Replacements in a minibinder designed against Hcp

The target was Hcp, the tube protein of the bacterial type VI secretion system.

Target sequence: MSICDGASASELLVEYSDDPSLTWNSVSHTWVDVSGVNGMLDVTGGDKEAAMKRTFGGGVKAGVTGPGLQNVVLDVLFENDANSFLEFLTDTWDGTVDKCYFIRWSFNNGASGALRRTAKVVLLTNPHPGGDANSAEPVSKQLTHVVDGIINRDAVP

Starting binder sequence: SERAMRMLRRIMRLSEIMMRQMRRYQEEQGEESEEIRERFMRQMMEQFQEQADQDPDYQAAFERFLELLNQ

Structure prediction before any mutation:
């Protein structure tokens, strides 16, 4: 069987939990799978040369090396559903829901033994989607979250 | 306004979190570094300004935040 040589872009399983009062590894979390509405997850800052932003068409900037603010950036698609991830984020932005929440992401689509990360975060960027009435493209927005604490590491059981 | 006050509380909370990140880095380095402080402060201000440019209530909140920082 031919295998892609180390090029497996492991799909990320991306989940959130809206219970910021729990510890990051509490079994009481209800994790909601939001992989289907996230086109990108990136971690920036916290280390030298951390996560350079893509610069298509906008030019390339060499980042300043060294520590900086640690963020998790998600590219979130709009869904017309009151229970969507974007509506949850909008509720945190408007102050109707606790502004902290947890994001968890796992390699290999969450297969047992896959590396996993969990972060308590606060939404930094305005999640309200803008629309382009002349575009057929789905509405999406890159949303930056500040990490409160550290990014915790474990493995999918 | 009520919305601007909510945004101010958000900015205050974010700034506390960002300052904790800075202090953690300073502890990991084993010494206080003015370069680290300047970098974190600059990044924090840039992130708040970017949001303020998109939202007048956020702008009002950010201006109030700056007043509190400066007296």

All structures and outcomes described here came from computational prediction, and binding was never measured.

The mutant combining R10N and L14I in helix 1 with F48L in helix 2 ranked worse than the starting design, which remained the parent. Asn10 traded arginine's hydrogen bonds to the backbone of target Thr92 and Trp93 for one to Leu123. Ile14 lost target Val122, and Leu48 only grazed Leu124. Thinner hydrophobic contact may have contributed, but the replacements were not separated.

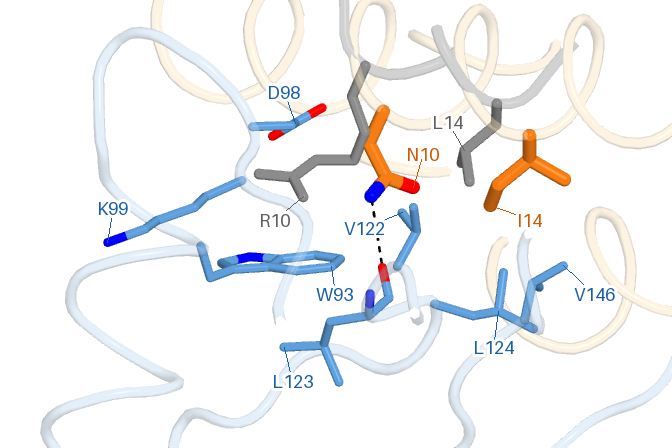
R10N and L14I near target Trp93, Val122 and Leu124, with old side chains gray, new ones orange and target residues blue. Each close-up shows one of several predicted models, with close polar atoms joined by dashes; only those that persist from model to model count as bonds in the text.

R39M, in helix 2, was predicted to boost binding and became the parent. Arginine had touched target Gly66 and Pro67 and hydrogen-bonded to the Thr65 backbone, whereas methionine kept only Pro67. An uncharged, flexible chain may suit the proline ring well enough to outweigh the lost bond.

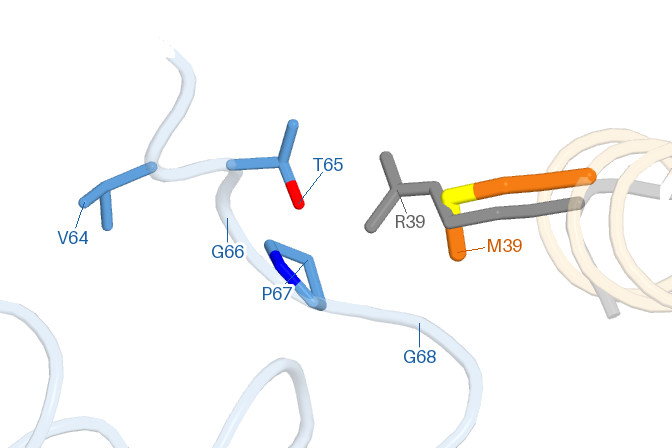
R39M beside target Thr65, Gly66 and Pro67.

Q26M, in helix 1, left the ranking essentially unchanged and was not kept. Neither side chain made lasting contact with the target.

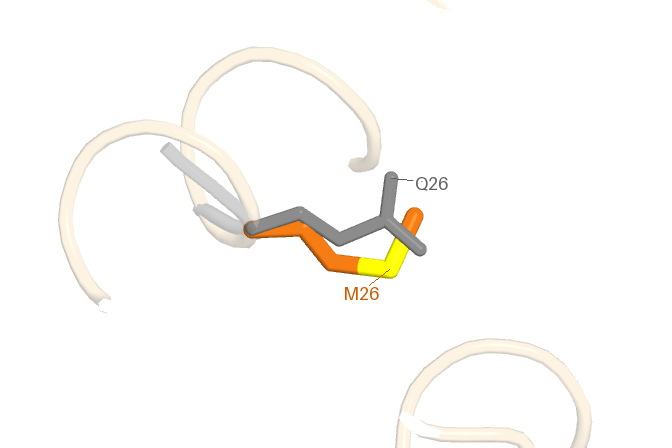
Q26M, with no target residue near enough to draw.

Pairing R24V in helix 1 with Q43M in helix 2 gave a mutant that ranked far worse and could not be placed reliably on the target. In the parent, Arg24 and Gln43 had hydrogen-bonded to the backbone of target Gly149 and Leu69, respectively. Neither new side chain could do so, a possible explanation.

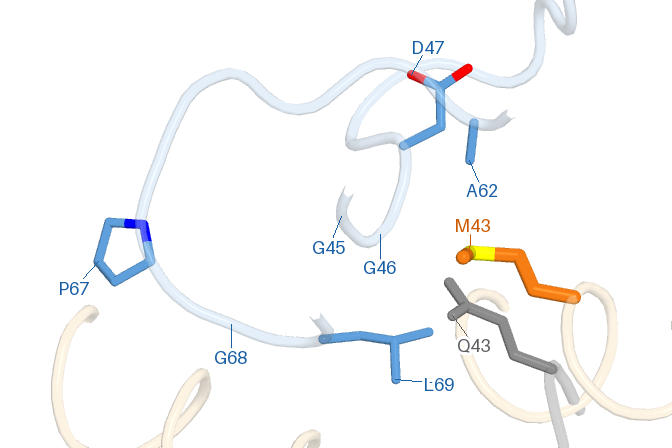
Q43M near target Pro67, Gly68 and Leu69.

L14Y underperformed severely in silico, also leaving the binding position uncertain. Leu14 had nestled among target Val122, Leu124 and Val146, a nonpolar strand and loop surface that probably could not accommodate a large ring with a polar hydroxyl.

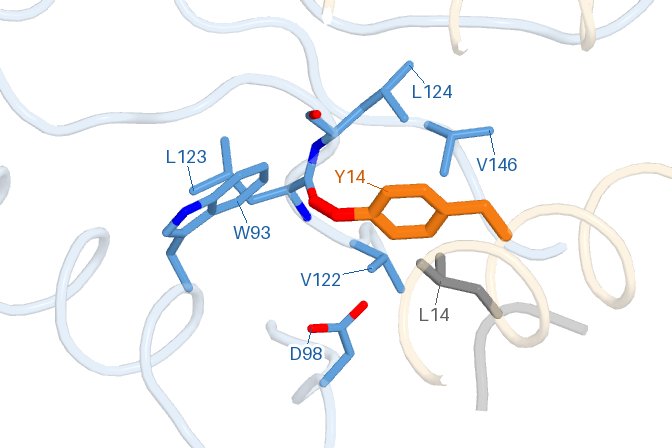
L14Y among target Val122, Leu124 and Val146.

A helix 1 mutant carrying R6I, R13Q and R20P was predicted to bind worse. The salt bridges from Arg13 to target Asp98 and from Arg20 to Asp148 disappeared, as did Arg6's contact with Thr96, and the new side chains touched the target faintly at most. Proline may also have disturbed the helix.

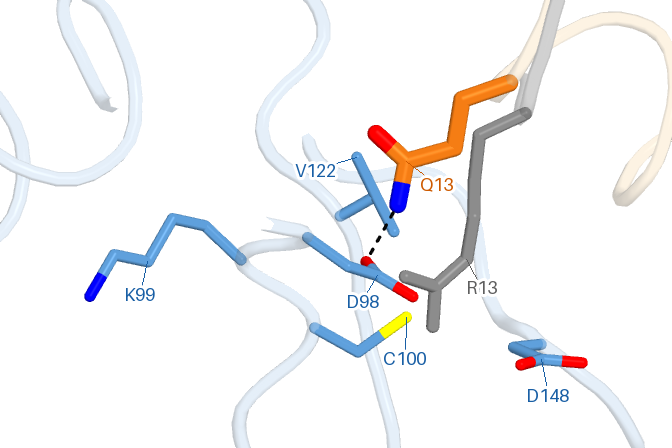
R13Q near target Asp98, Lys99 and Val122.

R13L, together with D57N and Y58F in helix 3, outperformed the parent in silico, and all three were carried forward. Leu13 exchanged the salt bridge to target Asp98 for contact with Val122 and Lys99, whose long stem is nonpolar. Position 58 moved from target Trp93 to Leu124, while position 57 stayed off the interface. The binder also shifted, and its Gln47 gained a hydrogen bond to target Asn71. Broader hydrophobic contact was a plausible cause, though no single replacement could be credited.

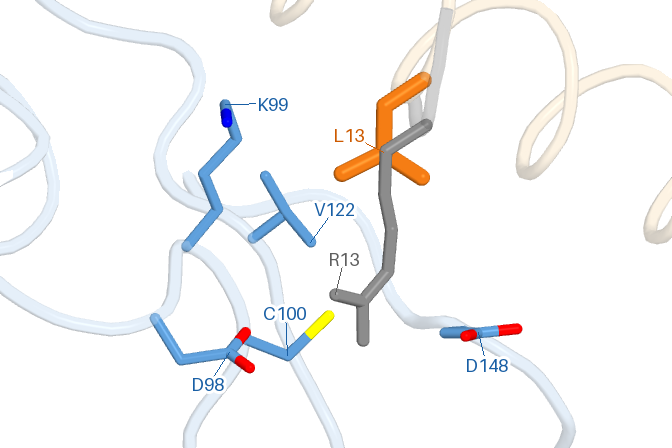
R13L near target Asp98, Lys99 and Val122.

R10H with Q51R, in helix 2, ranked far worse than this parent. His10 retained target Trp93 and Leu123 and gained a hydrogen bond to Lys99, but lost the one to the Thr92 backbone. Arg51 kept glutamine's contacts and added a hydrogen bond to target Thr125. These exchanges did not readily explain so large a drop.

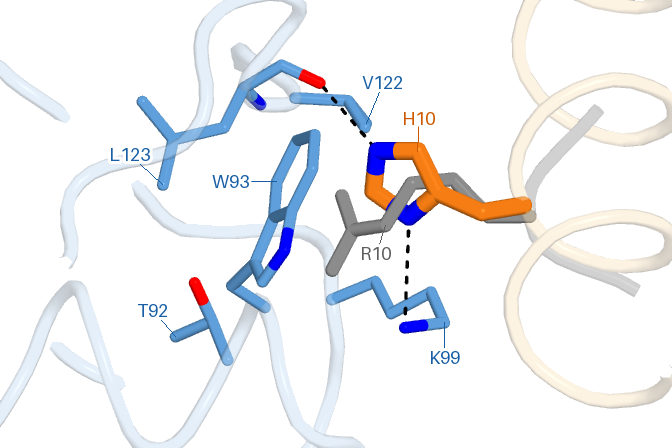
R10H near target Thr92, Trp93, Lys99 and Leu123.

M18F, in helix 1, was predicted to diminish binding sharply. Phenylalanine met target Leu69 and Val146 as methionine had, but binder Leu14 lost Leu124, and binder Gln21 switched its backbone partner from Gln70 to Gly149. The rigid ring may have unsettled its neighbours where methionine could adapt.

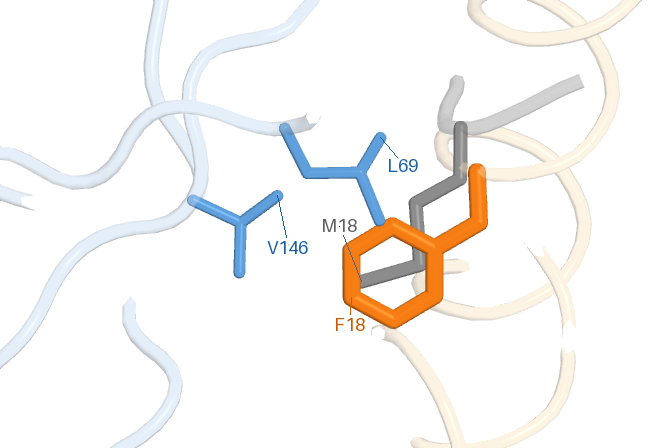
M18F against target Leu69 and Val146.

The helix 1 mutant with M7S, R10E and R20A ranked far worse, and no dependable complex emerged. It removed the methionine lying against target Trp93, the arginine bonded to the Thr92 and Leu123 backbone, and the salt bridge to Asp148. Any of these losses could have mattered.

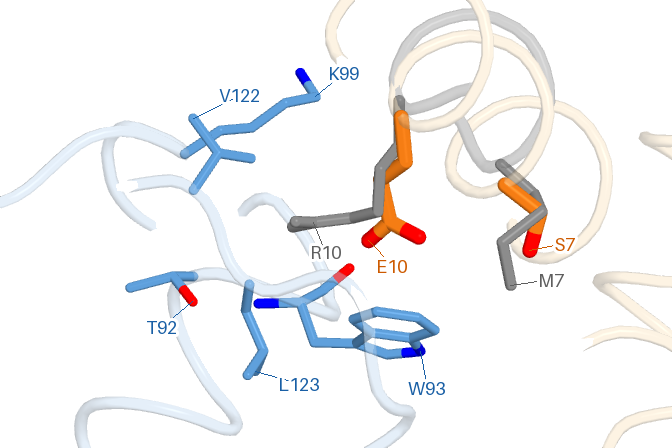
R10E and M7S near target Thr92, Trp93 and Lys99, with the mutant overlaid on the parent's pose.

R9E in helix 1 with E31Q in the following loop was predicted to bind better and became the parent. Arg9 had sat close to target Lys99, another positive charge, while Glu9 only brushed it. Position 31 had no persistent contact in either form. Relief of repulsion was the likeliest explanation, although R9E was not tested alone.

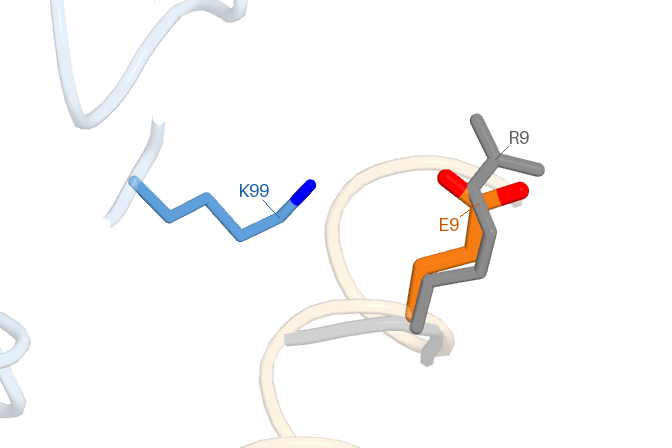
R9E beside target Lys99.

Y25I, in helix 1, underperformed in silico. Isoleucine still touched target Pro67, but binder Gln21 and Gln43 lost nonpolar contact with Gln70 and Gly68, respectively. Tyrosine's flat ring may have seated this end of the binder better against the proline.

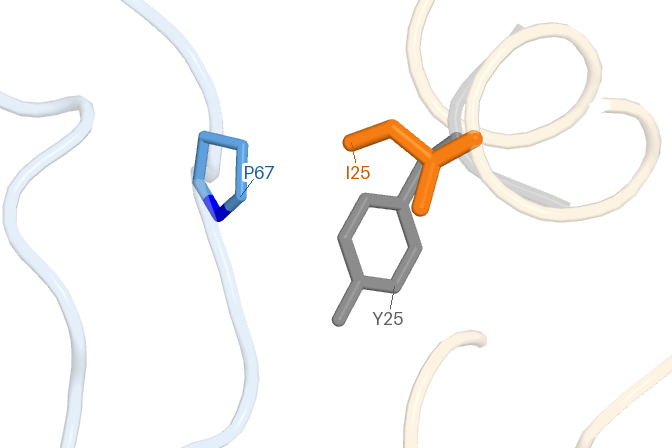
Y25I beside target Pro67.

For I17Y with Y25R, both in helix 1, predicted binding was far worse. Tyr17 added target Cys100 to isoleucine's partners, Val122 and Asp148, and Arg25 added a hydrogen bond to the Pro67 backbone. However, binder Gln47 lost Asn71 and Phe58 moved from Leu124 to Trp93, suggesting that the local gains disturbed the wider fit.

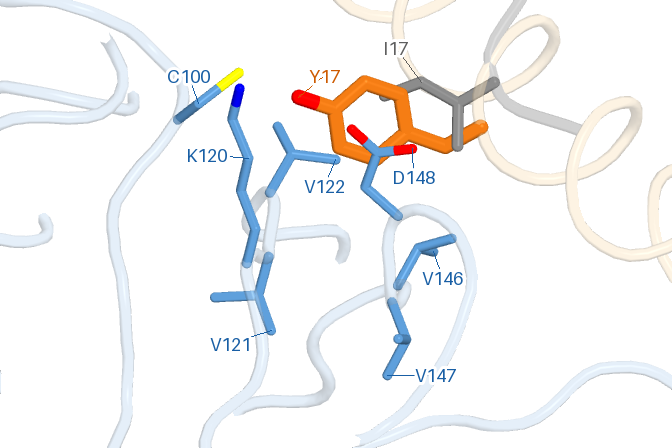
I17Y near target Cys100, Val122 and Asp148.

M18Q with R24K also ranked far worse. Gln18 kept target Leu69 but lost Val146, Lys24 scarcely reached Ile150, which arginine had rested against, and binder Leu14 lost Leu124. A polar amide probably suited the hydrophobic site poorly. A new salt bridge from binder Glu9 to target Lys99 did not compensate.

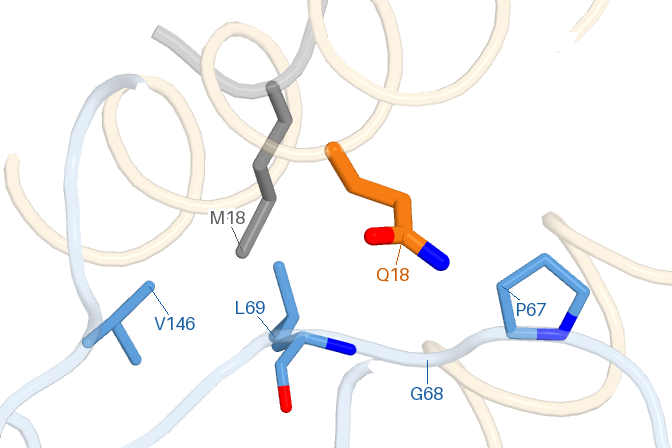
M18Q near target Leu69 and Val146.

On its own, L14V was predicted to diminish binding greatly. Valine retained target Val146 but no longer reached Val122 or Leu124, and binder Met18 lost Val146. With the tyrosine and isoleucine mutants, this suggested that the site favored leucine's particular length and shape.

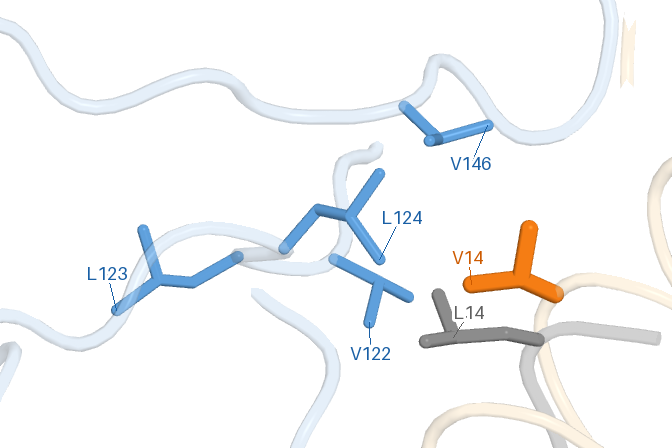
L14V near target Val122, Leu124 and Val146.

The mutant combining I17L with F40W and Q43L in helix 2 underperformed by a wide margin in silico. Leu17 added contact with target Val146, and Trp40 with Pro67. Leu43, however, lost Gly68 and the hydrogen bond to the Leu69 backbone. As with Q43M, removing the amide may have been costly, but neither replacement was isolated.

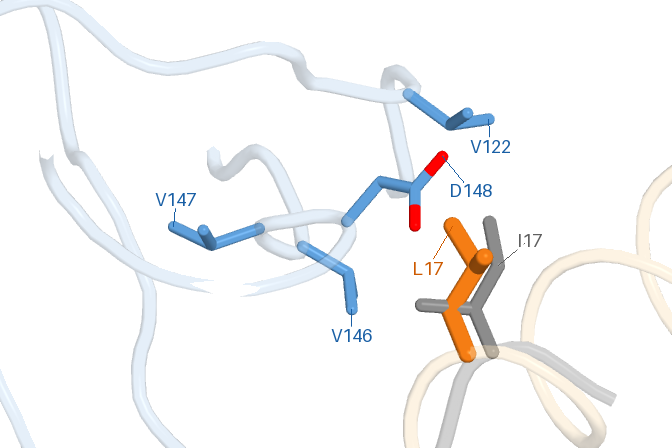
I17L near target Val122, Val146 and Asp148.

R10T, Q43N and M44F together ranked far worse. Thr10 hydrogen-bonded to target Lys99 but lost Thr92, Trp93 and Leu123. Asn43 lost the bond to target Leu69, and Phe44, like methionine, only skimmed that residue. The shorter side chains at 10 and 43 apparently lacked the reach of the originals.

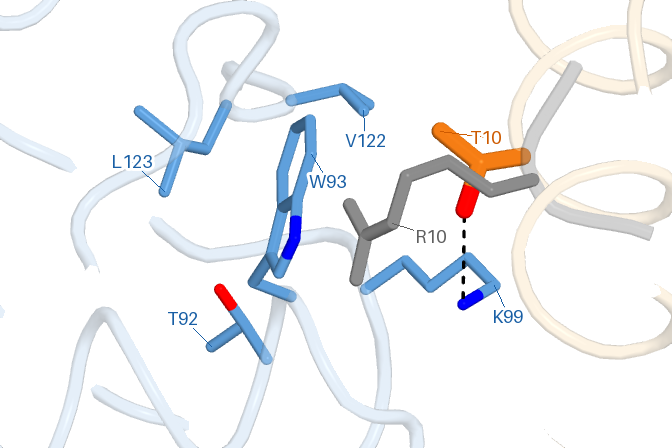
R10T near target Thr92, Trp93, Lys99 and Leu123.

L13F with Q51R was predicted to bind worse. Phe13 added target Cys100 to leucine's partners, and Arg51 hydrogen-bonded to Thr125 instead of resting against it. Binder Tyr25 meanwhile moved from target Pro67 to Val64. Both mutants containing Q51R had underperformed, but its own effect remained unresolved.

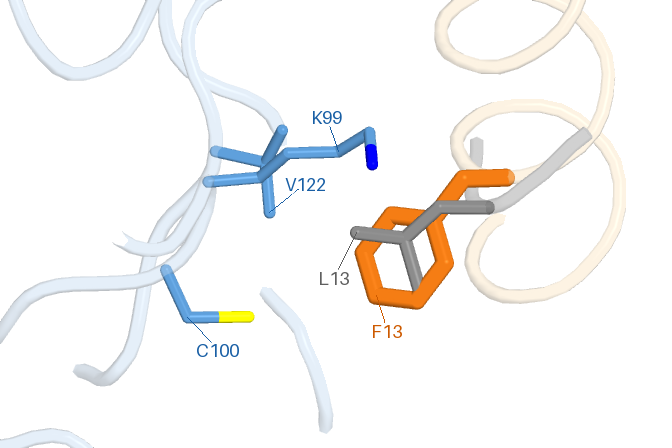
L13F near target Lys99, Cys100 and Val122.

The best design therefore carried R9E, R13L, E31Q, R39M, D57N and Y58F. It ranked far better than the starting design, and its interface was modelled with confidence.

Final binder sequence: SERAMRMLERIMLLSEIMMRQMRRYQEEQGQESEEIREMFMRQMMEQFQEQADQDPNFQAAFERFLELLNQ

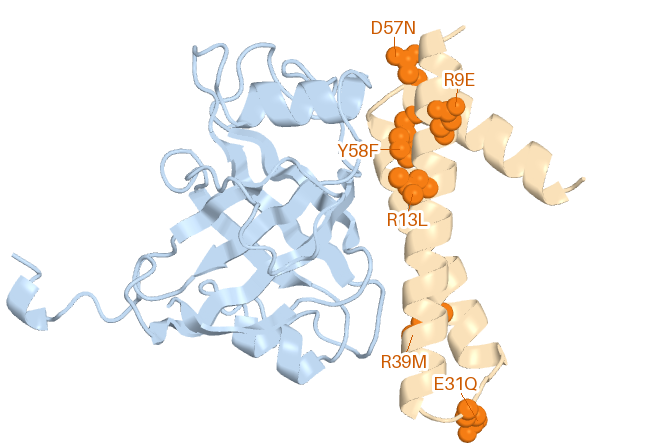
The final complex, with the target pale blue, the binder pale orange and side chains that differ from the start as orange spheres.

Overall, the predictions favored closely fitted nonpolar side chains over target Leu69, Val122, Leu124 and Val146. Leucine at binder position 14 and methionine at 18 had the clearest support, accompanied by Leu13, Ile17, Phe40, Phe48 and Phe58. Binder Tyr25 and Met39 suited target Pro67, and Met7 lay against Trp93. Around this core, the favored design kept long polar side chains: Arg10, Gln21 and Gln43 bonded to the target backbone, and Arg20 paired with target Asp148. Evidence for these was less direct, since Gln21 was never replaced and the others changed only in combination.

The predictions argued against aromatic rings at binder positions 14 and 18, a smaller residue at 14 and isoleucine at 25. More tentatively, they disfavored a positive charge at 9, next to target Lys99, and shorter side chains at 10 and 43. Extra contacts offered no predicted benefit in mutants that lost established ones elsewhere.